User: The target is the GerMN domain-containing protein from Maribellus, and the binder is a 65-residue minibinder.
Target sequence: MKRIFSLSLILYSLIVFSSCNTTEVSTTTLSVKVPVEVADTTSTATKSEAMSYAFSQSLTESLEEDENLKEFIDNLKSLRVEDFYVKFSGIQSNQSIDSIDISIEGIGVIATFENIASSNPPQQPEINSSILVLIGNILKSEQELTVLVSGTTNSAPMNFVVETYFVLKIETSSP
Starting binder sequence: RKRKKKYFFAASERDIKYWERLARKYGFSDKAIKILARLLRKYKKNPEPYFALLQAFFYLARKLQ

Predicted complex (target, then binder):
Amino acid sequence: MKRIFSLSLILYSLIVFSSCNTTEVSTTTLSVKVPVEVADTTSTATKSEAMSYAFSQSLTESLEEDENLKEFIDNLKSLRVEDFYVKFSGIQSNQSIDSIDISIEGIGVIATFENIASSNPPQQPEINSSILVLIGNILKSEQELTVLVSGTTNSAPMNFVVETYFVLKIETSSP
Amino acid sequence: RKRKKKYFFAASERDIKYWERLARKYGFSDKAIKILARLLRKYKKNPEPYFALLQAFFYLARKLQ
């Protein structure tokens, strides 16, 4: 009788211990890559003067459609944004982005850059930690994020991509 | 050595309407939504109170669920 009780206590402890240790932690990256097409709409503009071409574009990325993230959605316990960085691609050697604001729908402008040329390395702006917390809250709550980019270039036509990257720490309840 | 880019926080009308839409989704009253939107517009260039309002929104939204 005492040995049967001891075995039941051990089995109960194993069950409880297994339940407490089923949390998985992963680090992954959400990318929102906003393509921009700047058209030359100034047929009467003075070509020898300072030329400035405005752009405004946005893109929404869904966690459900992301190949790296969709498997975590159903078991998501927590999601934190640990880091943010930006890469610019498609800029030709005689072109530049004179000014660009990067915004998150709901939050507003989170980063600005000036004088981005074709050979720029990935940029890691100083970003308020409250912004990262809010992005994490939006991603957990709405499972999507909308990135907006606006600014001016020195050239048109011009095609480039504003690549935004959000480094995520994800906790899931999967055995 | 590297020149820091100066950050200027600003929220737009699009950002404020986003929170109006979310507040309605989470069951906030029309009166509460108008108060939230008015406060967000008041602080659209002030990150500290603006972000504090958004954090309070997420706290209250969870209570309504």
Everything said here about structure or binding comes out of a computer model; none of it was measured. The first step is R to Q at position 14. In the starting design, the baseline for now, binder R14 sits on helix 1, forms a salt bridge with target E105 and packs against E105 and L148. Will this mutation let the binder engage the target more strongly?

Advisor: No, the prediction is much weaker engagement, so the baseline stays. Q14 has no steady contact with the target. Binder R21 picks up a salt bridge with E105, but that doesn't make up for the change. A likely reason is charge: glutamine is neutral and can't pair with the acidic E105 as arginine does.

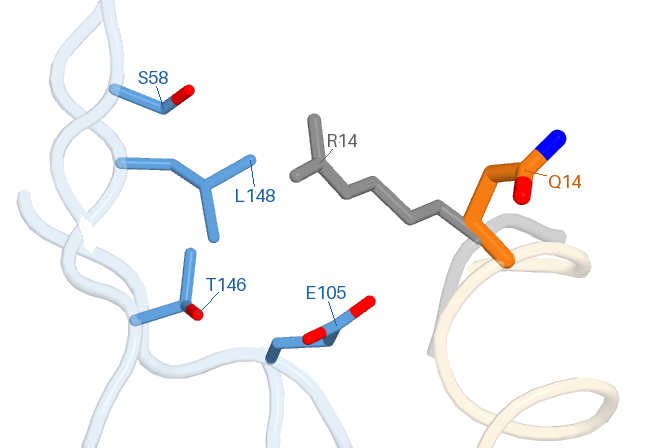
Close-up of R to Q at position 14, with the old side chain in gray, the new one in orange and target residues S58, E105, T146 and L148 in blue. Throughout, dashed lines are the polar contacts of just the one model drawn; a bond that most other predictions lack is treated as absent in the text.

User: Next to it on helix 1 is binder D15, whose side chain hydrogen-bonds to the backbone of target G106 and also packs on that glycine. Take D to F at position 15. Does the variant still hold onto the target as well as before?

Advisor: No, it is predicted to hold on far less well, and the baseline is unchanged. The model can't place this variant at the site with any confidence, so there are no new contacts to read. Phenylalanine's side chain is bulky and can't hydrogen-bond, which probably costs the link to G106.

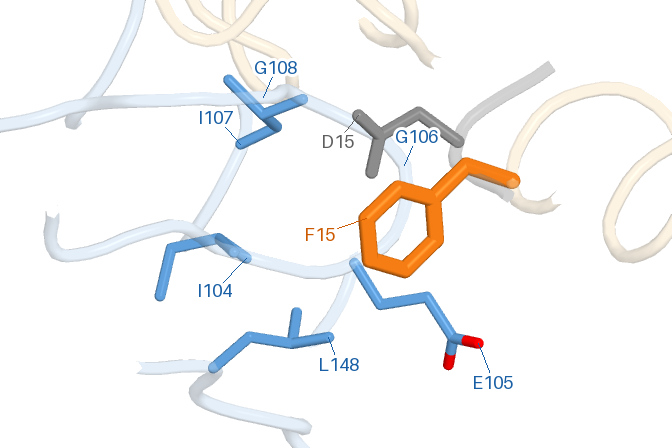
Close-up of D to F at position 15, the variant laid onto the earlier design's pose, with target residues I104, E105, G106, I107, G108 and L148.

User: Now two mutations together: Y to H at position 7 and F to I at position 58. Binder Y7, in a loop, hydrogen-bonds through its side chain to the backbone of target V109 and packs on V109 and I110. Binder F58, on helix 3, packs on target L134, N137 and I138. Is this a worse binder than the baseline?

Advisor: Yes, a far worse one by prediction, so neither mutation is kept. H7 has no steady contact, and I58 keeps only N137. Binder R62 gains a hydrogen bond to N137, while Y50 loses its own to the backbone of G106. Both new side chains are smaller than the old ones, which may explain the lost packing, but the step can't say which mutation does more harm.

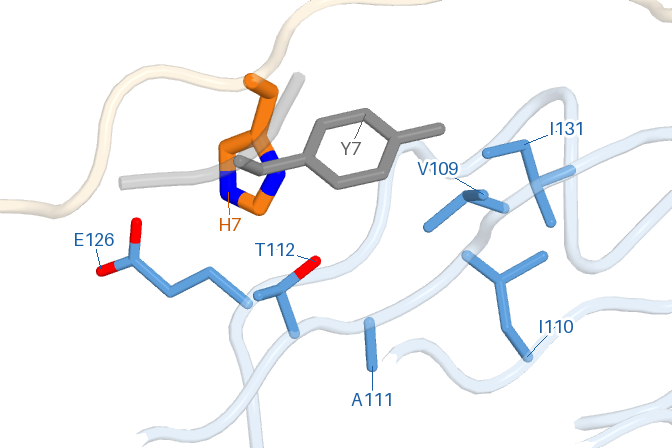
Close-up of Y to H at position 7, with target residues V109, I110, A111, T112, E126 and I131.

User: Back to binder D15 and its hold on target G106, with a gentler swap: D to N at position 15. Could this cost the binder some of its grip on the target?

Advisor: Yes, the grip is predicted to loosen a great deal, and D15 stays in the baseline. Yet N15 makes the same contacts with G106 that D15 did. The differences lie elsewhere: binder Y7 loses its contacts with V109, R14 no longer packs on E105, and R21 gains a salt bridge with E105. Asparagine is close to aspartate in size but has no charge, so the negative charge itself may matter here.

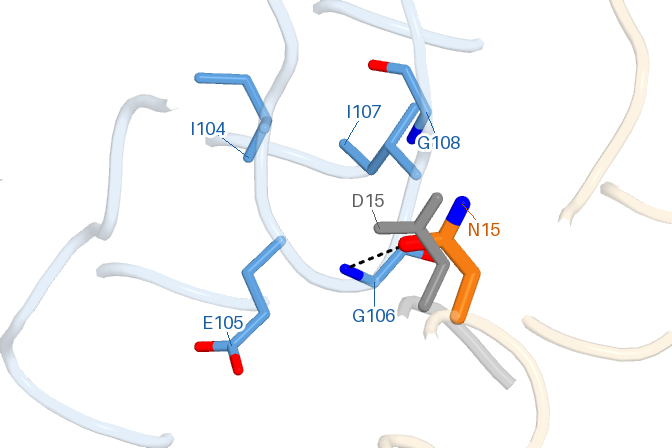
Close-up of D to N at position 15, with target residues I104, E105, G106, I107 and G108.

User: Further along helix 1, binder L22 packs on target E142. Consider L to K at position 22, which puts a positive charge beside an acid. Does it leave the binding affinity intact?

Advisor: No, the predicted affinity drops, and the baseline carries on as it was. K22 does form a salt bridge with E142 while still packing on it, and R21 gains one with E105. The contacts alone would suggest a gain, so they don't explain the result. Binder K25 already pairs with E142, so a second positive charge may add little, while the greasy leucine is lost.

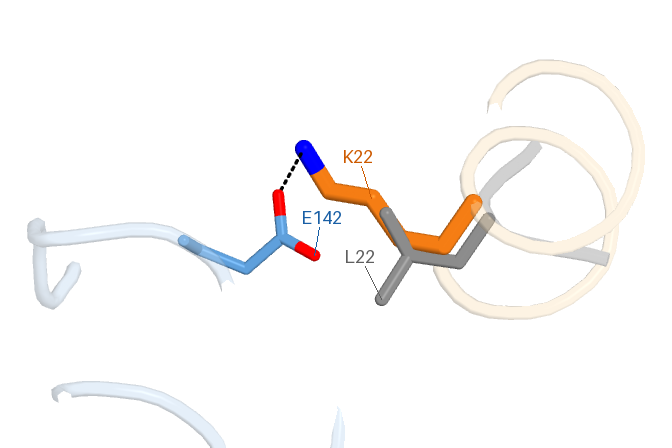
Close-up of L to K at position 22, with target residue E142.

User: Position 14 again, where the baseline's R14 pairs with target E105 and packs on E105 and L148. If R to A were made there, would binding suffer?

Advisor: Yes, binding is expected to suffer, though less severely than with glutamine, and R14 remains. A14 has no steady contact with the target, and R21 again gains a salt bridge with E105 without rescuing the design. Alanine has neither the charge nor the length of arginine, which fits the loss. Why glutamine fares worse than alanine isn't clear from the contacts.

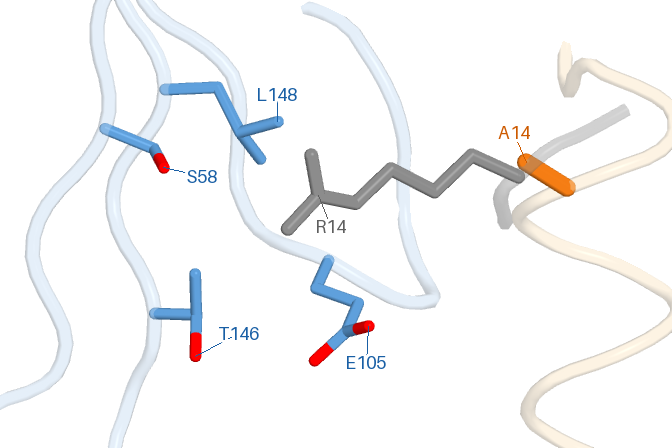
Close-up of R to A at position 14, with target residues S58, E105, T146 and L148.

User: On strand 1, binder K4 forms a salt bridge with target E126. The mutation is K to E at position 4, a full reversal of charge. Will it let the binder engage the target more strongly?

Advisor: No, about as strongly, according to the prediction, so the baseline doesn't change. E4 makes no steady contact, as expected when an acid faces another acid. Binder Y26 loses its hydrogen bond to S141, and R21 gains a salt bridge with E105. The K4–E126 pair seems to contribute little to this design.

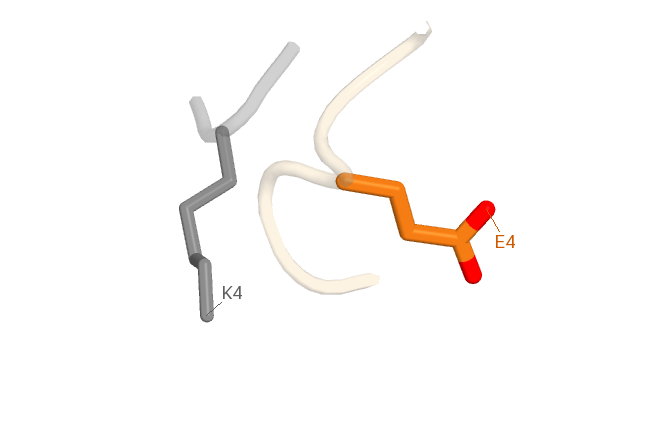
Close-up of K to E at position 4, the old binder laid onto the new pose, with no target residue close enough to be drawn.

User: Binder Y50, on helix 3, uses its side chain to hydrogen-bond to the backbone of target G106. With Y to L at position 50, does the variant still hold onto the target as well as before?

Advisor: No, it is predicted to hold on much less well, and Y50 is retained. The model offers no trustworthy placement for the variant, so its contacts can't be described. Leucine is nonpolar and can't replace tyrosine's hydrogen bond, which is the likeliest reason.

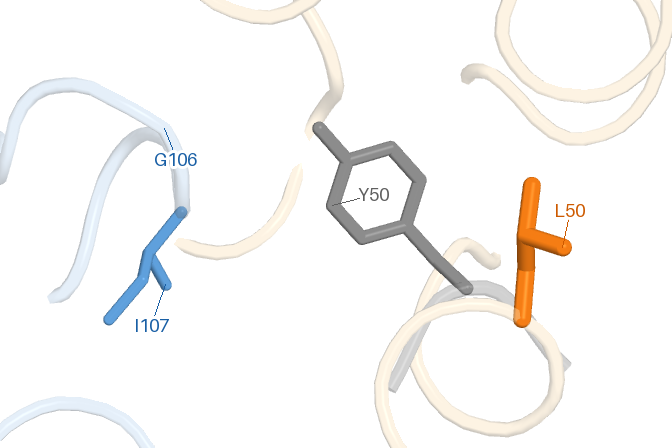
Close-up of Y to L at position 50, the variant laid onto the earlier design's pose, with target residues G106 and I107.

User: Another pair: Y to F at position 18 and F to L at position 51. Binder Y18, on helix 1, packs on target E105 and G106; binder F51, on helix 3, packs on S130, I131 and L134. Is the result a worse binder than the baseline?

Advisor: Yes, it is predicted to bind worse, so both residues stay as they were. On paper little is lost: F18 keeps its contacts and adds I138, and L51 touches the same three residues as F51. Binder Y7 does lose its hydrogen bond to the backbone of V109. The pair removes a hydroxyl at 18 and an aromatic ring at 51, and nothing here tells which matters.

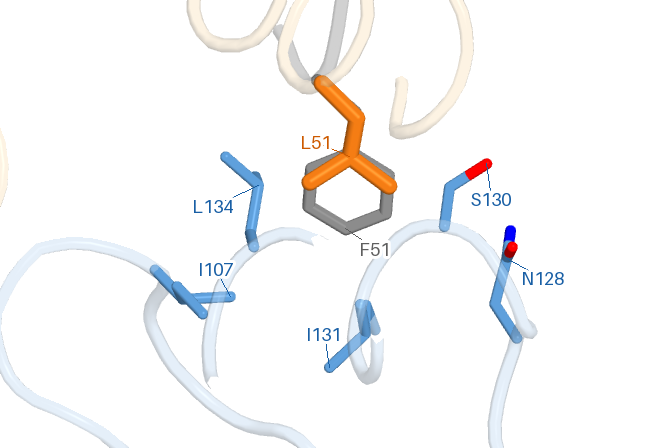
Close-up of F to L at position 51, with target residues I107, N128, S130, I131 and L134.

User: Two loop positions next: R to I at position 3 and F to R at position 8. Binder R3 has no steady contact with the target, and F8 only grazes V109. Could these mutations cost the binder some of its grip?

Advisor: No, the grip is predicted to tighten, and this pair becomes the new baseline. I3 packs on target F113, I116, N120 and Q123, while R8 makes only glancing contact with V109 and T112. Nearby, K4 and K6 gain backbone-to-backbone hydrogen bonds with E114 and T112, and K5 gains one to Q123; Y26 loses its bond to S141. A greasy side chain at 3 suits a patch containing F113 and I116, though the two mutations aren't separated.

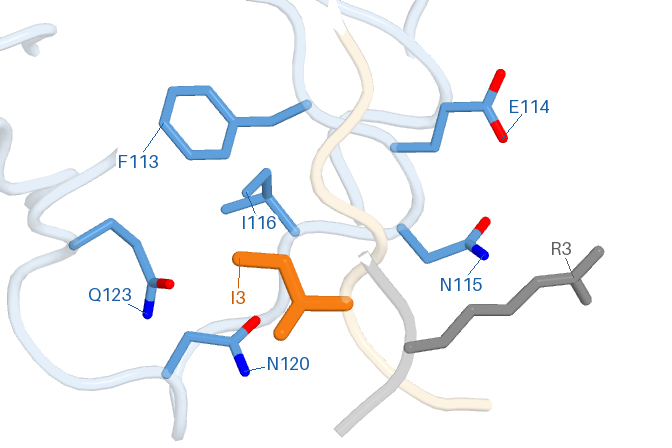
Close-up of R to I at position 3, the old binder laid onto the new pose, with target residues F113, E114, N115, I116, N120 and Q123.

User: From this new baseline, take R to M at position 1 and R to F at position 8. Binder R1 hydrogen-bonds to target N115 and packs on it; R8 lightly touches V109 and T112. Does the double change leave the binding affinity intact?

Advisor: No, the affinity is predicted to drop, and the baseline keeps both arginines. M1 only brushes N120, and F8 has no steady contact. K5 and K6 lose the hydrogen bonds they had gained, and Y50 stops packing on I107. Losing two positive charges near the acidic E114 may hurt, but the share of each mutation is unknown.

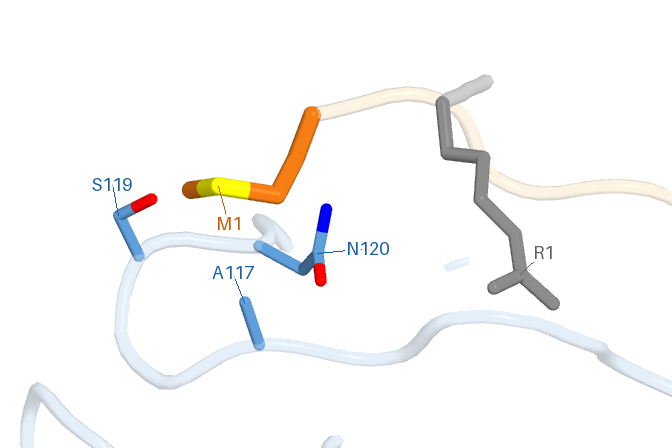
Close-up of R to M at position 1, the old binder laid onto the new pose, with target residues A117, S119 and N120.

User: Now R to T at position 21 with F to V at position 51. In this baseline, binder R21 forms a salt bridge with target E105, and F51 packs on I107, S130, I131 and L134. If both were made, would binding suffer?

Advisor: No, it is predicted to hold steady, which gives no reason to replace the baseline. T21 makes no steady contact, and V51 keeps all but I107. Binder F9 now packs on I107 and I131, and D15 on I107, while Y7 loses its contacts with V109 and R14 its packing on E105. The new nonpolar packing may offset the losses. Binder R14 also pairs with E105, so R21 may be partly redundant.

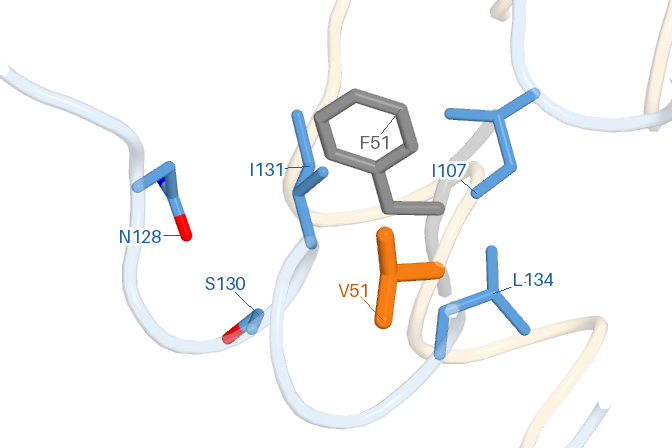
Close-up of F to V at position 51, with target residues I107, N128, S130, I131 and L134.

User: Y to F at position 7 removes only a hydroxyl. Binder Y7 hydrogen-bonds to the backbone of target V109 and packs on V109 and I110. Will the mutation let the binder engage the target more strongly?

Advisor: No, about as strongly, the model predicts, and Y7 stays in the baseline. F7 gives up V109 altogether but packs on I110 and I131. The aromatic ring, now against two isoleucines, seems able to make up for the missing hydrogen bond.

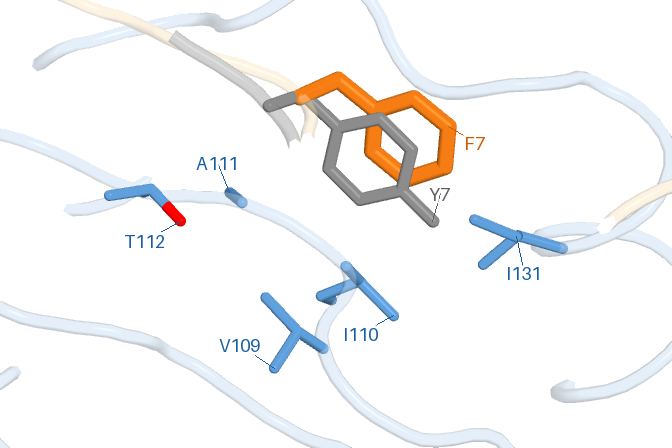
Close-up of Y to F at position 7, with target residues V109, I110, A111, T112 and I131.

User: On helix 3, binder Q55 makes only slight contact with target S130 and L134 in this baseline. With Q to L at position 55, does the variant still hold onto the target as well as before?

Advisor: No, it is predicted to hold on far less well, and Q55 is kept. The model has no reliable placement for the variant. Leucine gives up glutamine's polarity, but Q55's light contacts don't account for so large a loss.

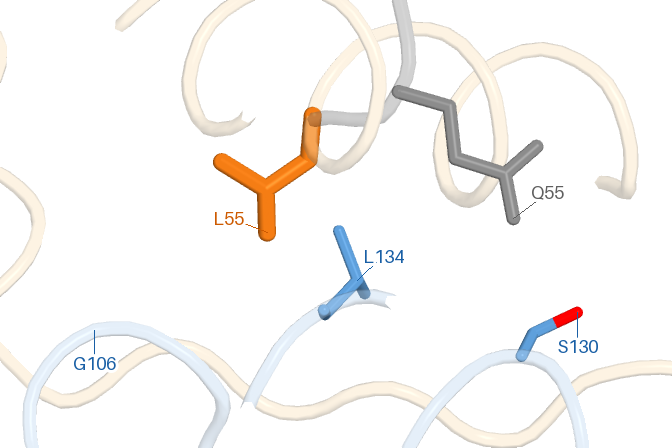
Close-up of Q to L at position 55, the variant laid onto the earlier design's pose, with target residues G106, S130 and L134.

User: Position 7 once more, this time Y to Q, starting from the same contacts with target V109 and I110. Is this a worse binder than the baseline?

Advisor: Yes, it is predicted to bind worse, so the tyrosine stays. Q7 has no steady contact with the target. Glutamine is polar and lacks a ring, so it is probably a poor match for the nonpolar surface that both tyrosine and phenylalanine can pack against.

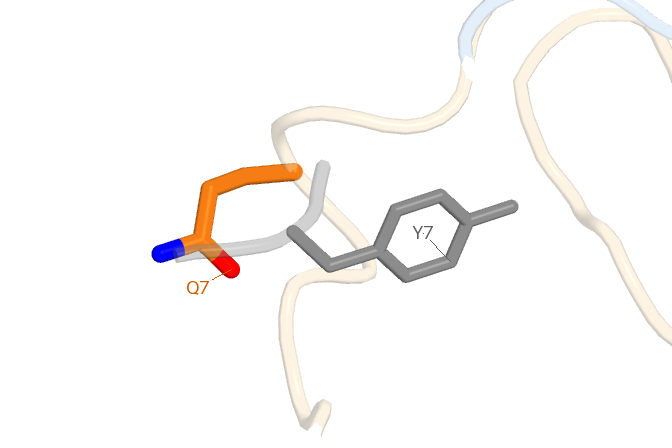
Close-up of Y to Q at position 7, the old binder laid onto the new pose, with no target residue close enough to be drawn.

User: Binder A11, in a loop, sits at the edge of target I107 and G108 and hardly contacts them. Could A to V at position 11 cost the binder some of its grip?

Advisor: No, the grip is predicted to tighten, and A11V joins the baseline. V11 touches I107 and G108 as lightly as alanine did. Elsewhere, Y7 gains packing on I131 but loses its contacts with V109, and K5 loses its hydrogen bond to Q123. These contacts don't clearly explain the gain; valine's slightly larger nonpolar side chain near I107 may help.

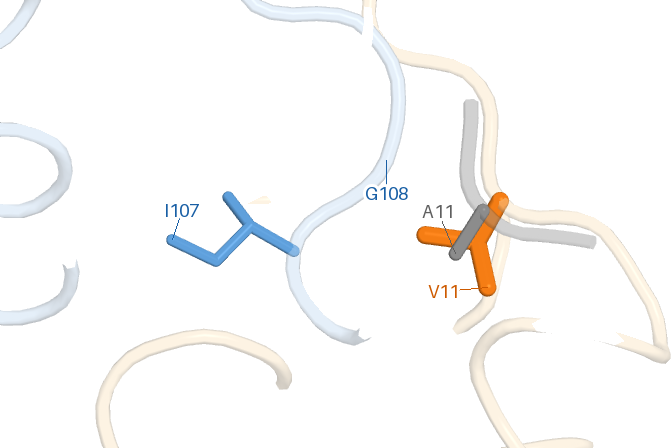
Close-up of A to V at position 11, with target residues I107 and G108.

User: With that as the baseline, binder R8 forms a salt bridge with target E114. Does R to H at position 8 leave the binding affinity intact?

Advisor: Yes, the predicted affinity is intact, neither better nor worse, so R8 stays. H8 gives up the salt bridge, but it hydrogen-bonds to D101 and T112 and packs on T112. One set of polar contacts appears to stand in for another.

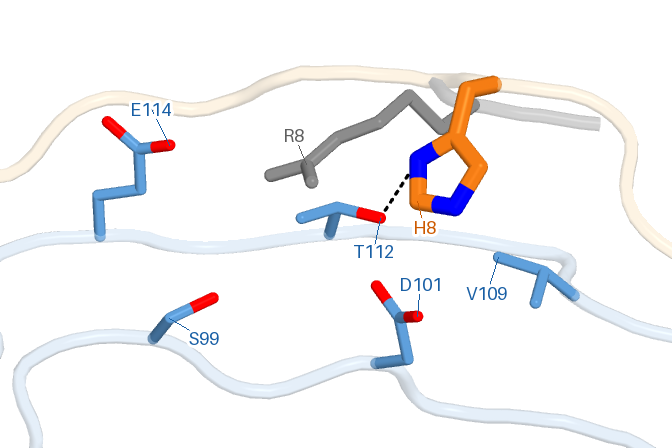
Close-up of R to H at position 8, with target residues S99, D101, V109, T112 and E114.

User: Take K to L at position 5 together with Y to Q at position 18. Binder K5, on strand 1, packs on target F113 and P125; Y18 packs on E105 and G106. If both were made, would binding suffer?

Advisor: Yes, it is predicted to suffer badly, and the baseline stands. L5 and Q18 touch the same target residues as before, so the contacts don't explain the drop. The pair removes a positive charge at 5 and an aromatic ring at 18, and either loss could matter.

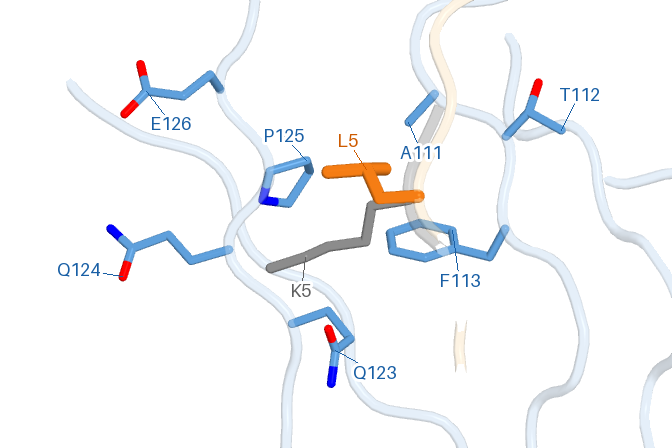
Close-up of K to L at position 5, with target residues A111, T112, F113, Q123, Q124, P125 and E126.

User: Which design is the overall best, then?

Advisor: The best is the starting design with three mutations: R to I at position 3, F to R at position 8 and A to V at position 11. It is predicted to bind far better than the start.
Final binder sequence: RKIKKKYRFAVSERDIKYWERLARKYGFSDKAIKILARLLRKYKKNPEPYFALLQAFFYLARKLQ

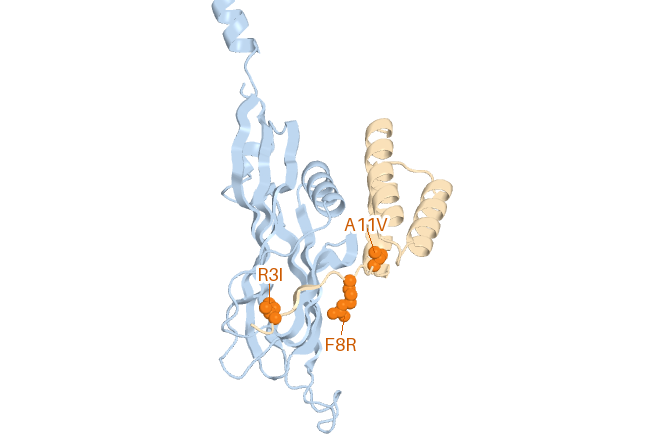
The whole final complex, with the target in pale blue, the binder in pale orange and the side chains that differ from the start as orange spheres.

User: So what does this target want from a binder?

Advisor: The predictions favor a binder that meets a mix of acidic, backbone and greasy features. On helix 1, position 14 wants arginine to pair with target E105; both neutral replacements are predicted to bind worse. Position 15 wants aspartate beside G106, since even asparagine falls far short. Position 22 favors leucine over lysine, despite the nearby E142.

On helix 3, keep Y50, which hydrogen-bonds to the backbone of G106, and Q55, although its importance isn't explained by its contacts. F51 packs on S130, I131 and L134, but valine there, alongside a change at 21, costs nothing in the prediction. F58 also packs on this greasy patch, though it was only changed together with Y7.

In the loops, position 7 wants an aromatic ring against I110 and I131; phenylalanine serves, glutamine doesn't. Valine is favored at 11. Isoleucine at 3 fits the patch around F113 and I116, but it arrived together with R8, so its own share is unproven. Position 8 accepts arginine or histidine near E114 and T112.

What to avoid is neutralizing R14 or D15, putting a polar side chain at 7, or replacing Y50 or Q55 with leucine. Be cautious at 1, 5 and 18, where the changes came only in pairs. And don't judge by contacts alone: an added salt bridge at 22 came with weaker predicted binding, while losing one at 4 made little difference.